# Nanobody designs against a bdelloid glycine cleavage system H protein

Target, glycine cleavage system H protein from Bdelloidea: MSFIFPLRHCSRLLLLNNQIPRFFSVSSAVLQNTSTSDFERYYTKKHEWLNIIDKNSNEVRIGISDYAQQALGEVVYCELPTIGTKYKKSDSFATLESVKAVSDCYMPIDGEITEINEKLKEEASLINKSPYEQGWLAQAKVDDKNIKDIEKSLMNEKQYQQYIKGELDNEKAT

Starting nanobody, numbered sequentially along the chain: EVQLVESGGGVVQPGGSLRLSCVASRIDFSSSSFAWYRQTPGNQRDWLATIARSGDTYYADSVKGRFTVSRDNAKNTVYLQMNSLRPEDTALYYCRDSVILYWGQGTLVTVSS

All structures and outcomes here are computed predictions, and none has been tested by experiment.

## 1. T50I

With T50I, the binder ends up with far weaker predicted binding. Its Thr50, in CDR2, lies against target Ile83 and hydrogen bonds to the backbone of target Thr114. Isoleucine replaces the hydroxyl with hydrocarbon, but no reliable pose emerges to show whether that is the cause.

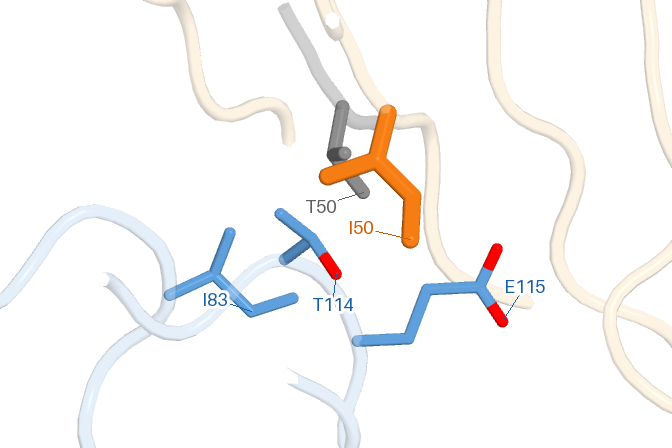
T50I near target Ile83, Thr114 and Glu115, with the old side chain gray, the new one orange and target residues blue. In every panel, a dashed line is a polar contact in that particular model; some don't hold up in repeat predictions, and the text doesn't count them.

## 2. A52G and V99G

Once A52G and V99G are made, the binder is expected to grip more loosely than the running best. Its CDR2 position 52 only grazes target Glu118 either way. In CDR3, Val99's backbone hydrogen bond to target Arg61 fades to a glancing contact, and the pose shifts. The glycines may loosen the loops, a cost that new packing between binder Arg53 and target Glu122 apparently fails to offset.

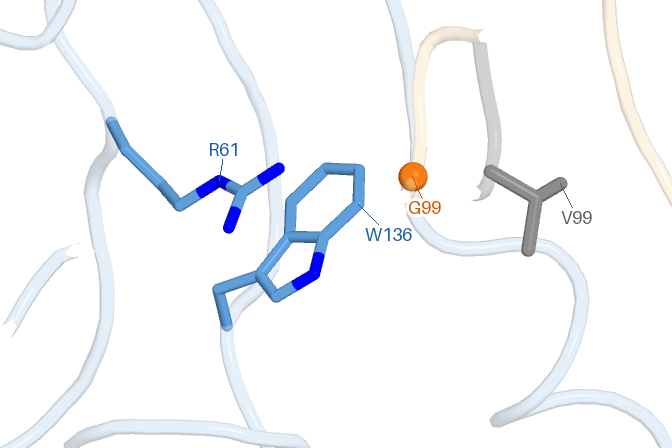
V99G with target Arg61 and Trp136.

## 3. R96H

Computed scoring places R96H far below the running best. The binder's Arg96, in CDR3, forms salt bridges with target Asp54 and Glu59. Histidine is shorter and mostly neutral, so it probably cannot serve this acidic pair, and the complex has no dependable pose.

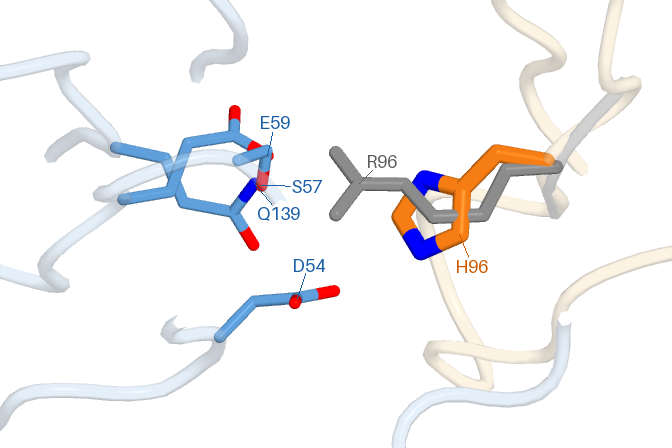
R96H laid onto the earlier pose, with target Asp54, Ser57, Glu59 and Gln139.

## 4. R53G and S54G

Adding R53G and S54G should make binding much weaker. In the binder's CDR2, Arg53 rests against target Glu118 and forms a salt bridge with Glu122, while Ser54 just brushes Glu118. The model cannot place the variant with confidence, perhaps because adjacent glycines leave a flexible loop with little surface to offer.

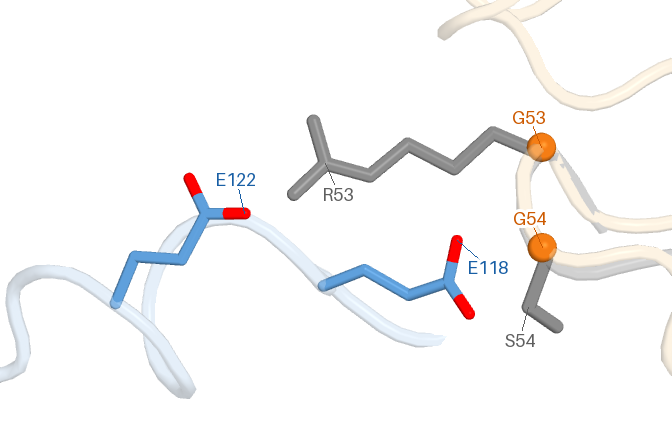
R53G and S54G laid onto the earlier pose, with target Glu118 and Glu122.

## 5. S33D and V99R

Against the running best, S33D with V99R is predicted to give a much poorer binder. Ser33, in the binder's CDR1, hydrogen bonds to target Glu115, and binder Val99 bonds through its backbone to target Arg61. Each swap brings a like charge toward its partner, so repulsion at either site could explain why no clear pose forms.

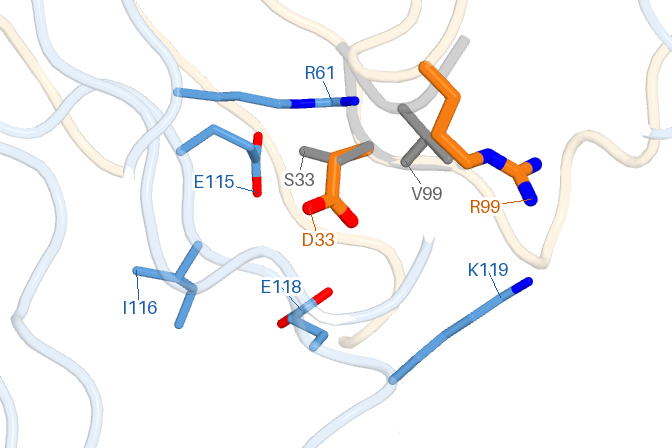
V99R and S33D laid onto the earlier pose, near target Arg61, Glu115, Glu118 and Lys119.

## 6. Y58F and L101D

As for Y58F with L101D, modelled binding ends up far worse. Binder Tyr58, in CDR2, covers target Thr82 and Ile83, while binder Leu101, in CDR3, nestles against target Ile53 and Arg61. The pose becomes uncertain. Putting a charge against isoleucine seems more disruptive than removing a ring hydroxyl, but neither swap is tested alone.

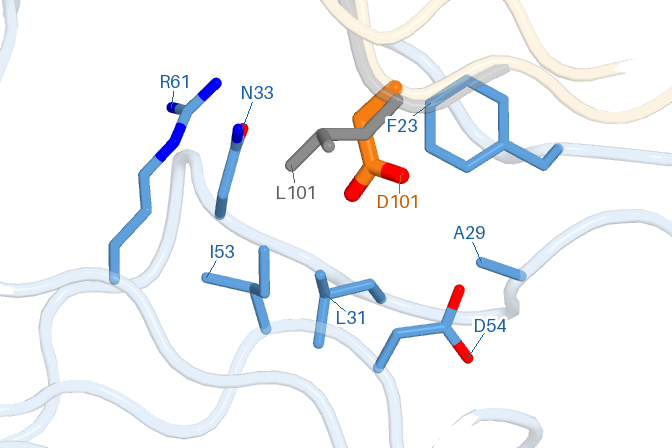
L101D laid onto the earlier pose, with target residues including Ile53, Asp54 and Arg61.

## 7. S98T and I100Y

Once S98T and I100Y are made, the predicted grip is far looser than that of the running best. In the binder's CDR3, Ser98 sits against target Glu115, and Ile100 has no lasting target contact. Threonine's extra methyl may crowd the interface, though there is no trustworthy pose to check.

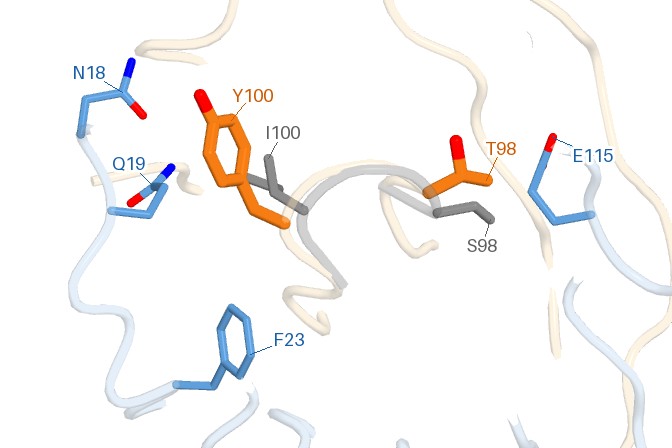
S98T and I100Y laid onto the earlier pose, with target Asn18, Gln19, Phe23 and Glu115.

## 8. T50S

The prediction puts T50S far below the running best, without a settled pose. Serine keeps the hydroxyl that lets binder Thr50 bond to the backbone of target Thr114, but offers less hydrocarbon to target Ile83. A hydroxyl alone is apparently insufficient, and side-chain shape may matter.

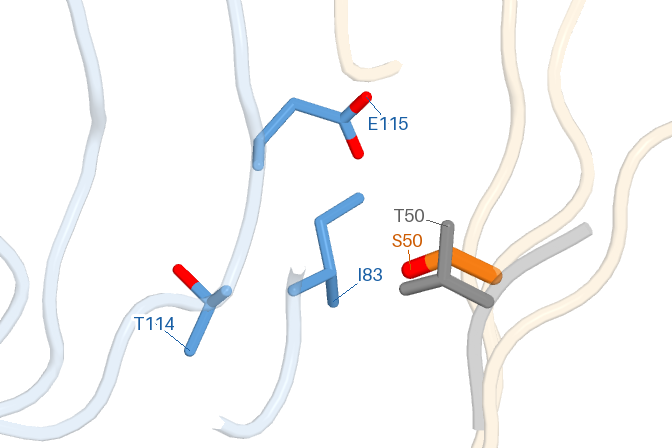
T50S with target Ile83, Thr114 and Glu115.

## 9. A52G and I100Y

Adding A52G and I100Y should greatly weaken binding. Binder Ala52 only skims target Glu118, and binder Ile100 has no steady partner, so the contacts do not explain why the model loses confidence in the pose.

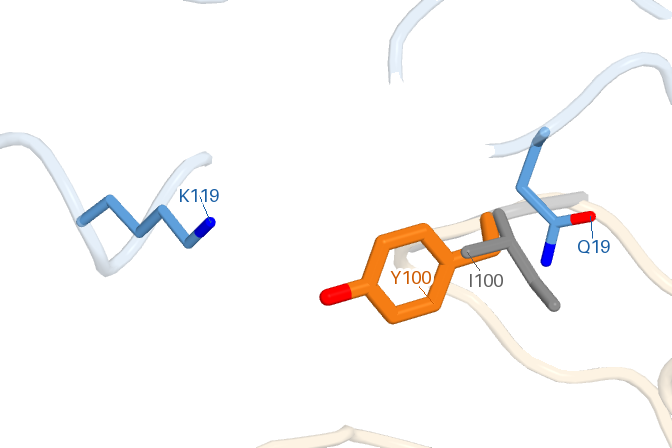
I100Y laid onto the earlier pose, with target Gln19 and Lys119.

## 10. S98T and I100T

S98T with I100T is predicted to leave a much poorer binder than the running best, with no reliable placement. Crowding between binder position 98 and target Glu115 is again possible. However, all three designs that replace binder Ile100 fare badly, so that residue might instead support CDR3's shape.

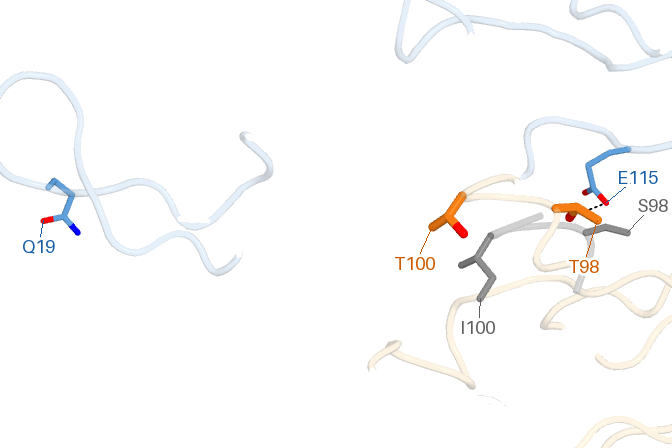
S98T and I100T with target Gln19 and Glu115.

## 11. R96N

With R96N, the binder ends up binding far worse in the model, and its position is uncertain. Neutral asparagine cannot reproduce Arg96's salt bridges with target Asp54 and Glu59. Together with the histidine result, this suggests a need for a long, positive side chain.

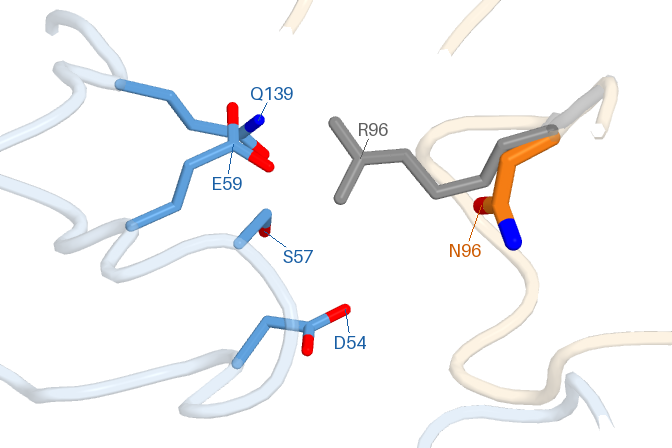
R96N laid onto the earlier pose, with target Asp54, Ser57, Glu59 and Gln139.

## 12. A52G and R53T

Once A52G and R53T are made, the binder is predicted to grip more tightly, and this design becomes the running best. The pose shifts, with binder Gly52 still only grazing target Glu118. Binder Thr53 gives up arginine's salt bridge with target Glu122, but keeps the packing against Glu118 and adds hydrogen bonds to it, one involving backbone. Smaller residues may let CDR2 settle closer, although the two swaps' contributions cannot be separated.

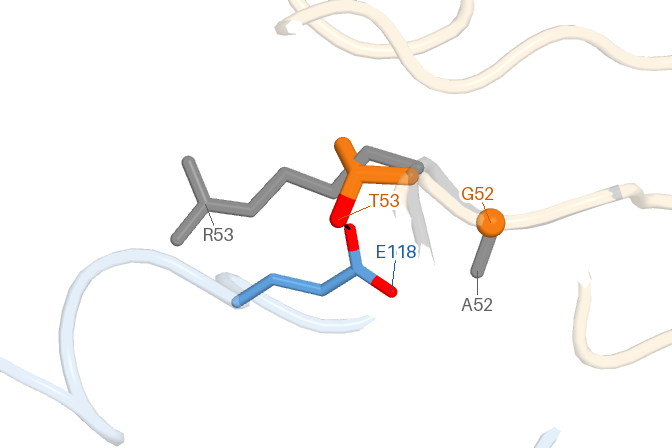
R53T and A52G beside target Glu118, with the old binder laid onto the new pose.

## 13. Y58N

Y58N ranks far below the running best in predicted binding. The binder's Tyr58 ring lies across target Thr82 and Ile83. Small, polar asparagine probably cannot cover that surface, and no convincing pose remains.

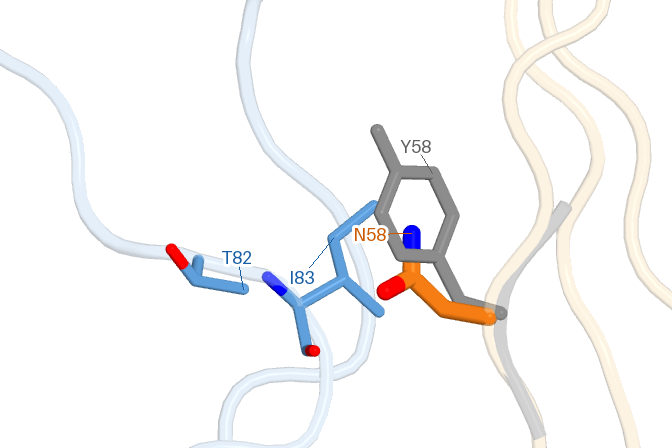
Y58N with target Thr82 and Ile83.

## 14. T50L and T53L

Adding T50L and T53L should make binding tighter, and both are carried forward. Binder Leu50 gives up threonine's contacts with target Ile83 and Thr114 and leans against Glu115. Binder Leu53 loses one hydrogen bond to target Glu118 but retains the backbone bond and the packing.

The pose shifts: binder Ser33 switches its hydrogen bond from target Glu115 to Glu118, and framework Trp47 leaves target Gly84 and Glu112. The leucines may suit the hydrocarbon stems of the two glutamates. Leu50 arrives with another swap and in a different background from the isoleucine and serine tried there, so it cannot take sole credit.

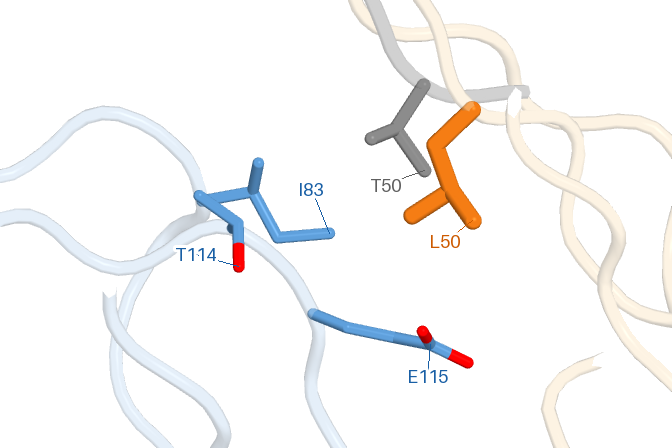
T50L with target Ile83, Thr114 and Glu115.

## 15. L53I

Against the running best, L53I is predicted to leave binding about unchanged, so leucine stays. The binder's new isoleucine keeps the backbone bond and packing with target Glu118 and also reaches Lys119, while binder Ser98 loses a hydrogen bond to target Glu115. The gain and loss may roughly cancel.

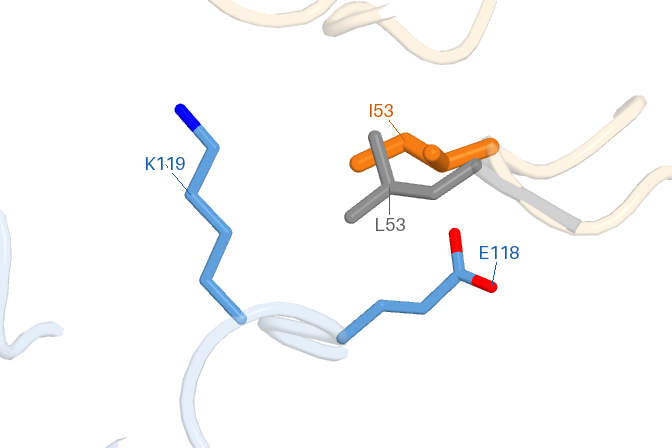
L53I with target Glu118 and Lys119.

## 16. S32N

As for S32N, predicted binding ends up better, and the design becomes the running best. Neither serine nor asparagine at this binder CDR1 position holds a steady target contact, so direct contacts do not explain the gain. The pose shifts, possibly through a change in loop shape.

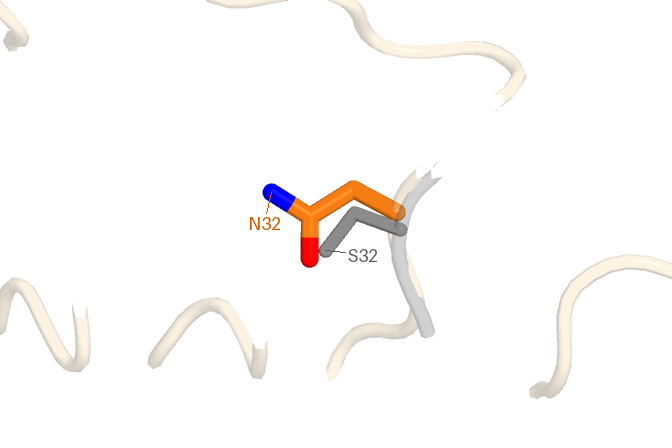
S32N, with no target residue close enough to be drawn.

## 17. L53T and V99E

Once L53T and V99E are made, the binder is expected to grip far more loosely than the running best. Binder Thr53 keeps the backbone bond to target Glu118 and trades packing for another hydrogen bond. Binder Glu99 forms a salt bridge with target Lys119, which valine only brushed.

The pose shifts, letting framework Trp103 hydrogen bond to target Asp54 and moving binder Arg96 away from the like charge of target Arg61. However, Arg96 loses its salt bridge with target Glu115, and binder Ser31 loses its backbone bond to Lys119. These losses may outweigh the gains. Threonine is tolerated in design 12, which casts suspicion on Glu99 without isolating it.

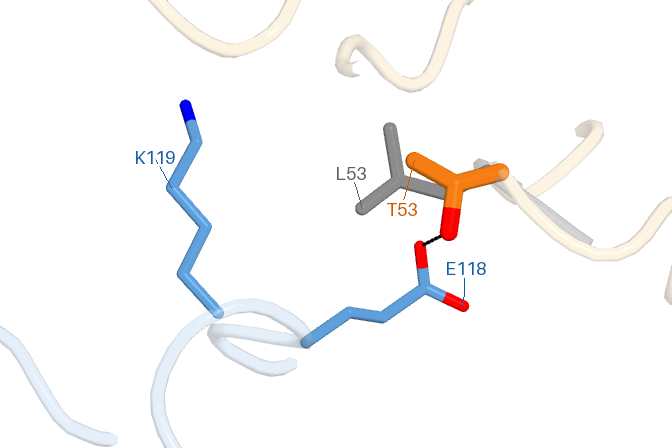
L53T with target Glu118 and Lys119.

## The best design and what the target favors

Design 16 is the best overall. It carries S32N, T50L, A52G and R53L, has a confidently modelled interface, and is predicted to bind far better than the starting nanobody.

Final sequence: EVQLVESGGGVVQPGGSLRLSCVASRIDFSSNSFAWYRQTPGNQRDWLALIGLSGDTYYADSVKGRFTVSRDNAKNTVYLQMNSLRPEDTALYYCRDSVILYWGQGTLVTVSS

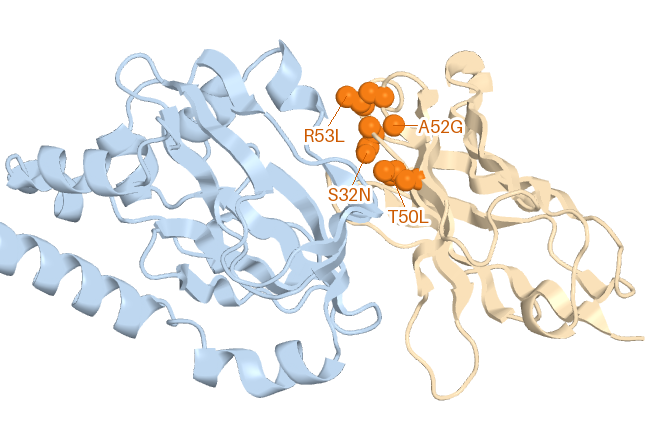
The final complex, with the target pale blue, the binder pale orange and side chains that differ from the start as orange spheres.

The predictions favor a long, positive side chain at binder position 96, where arginine finally pairs with target Glu59 and Glu115. They also favor an aromatic ring at 58 against target Ile83. Leucines at 50 and 53 together suit target Glu115 and Glu118, with isoleucine about equivalent at 53. Asparagine is preferred to serine at 32, apparently for indirect reasons.

On less direct evidence, the predictions favor keeping small, polar Ser33 and Ser98 for hydrogen bonds to target Glu118 and Glu115, and nonpolar Leu101 against target Ile53 and Arg61. Binder Ser31 bonds to target Lys119. The binder's framework Tyr37, Gln44, Arg45 and Trp103 engage the target stretch from Asp54 to Glu59, and Trp47 meets target Thr114, though none of these five is varied.

The predictions disfavor shortening binder Arg96 or Tyr58 and, in the starting background, isoleucine or serine at 50. Paired swaps that put glycines at both 53 and 54, introduce charge at 33, 99 or 101, or replace Ser98, Val99 or Ile100 also fare poorly. Overall, they favor a close fit around target Glu115 and Glu118 over simply adding salt bridges.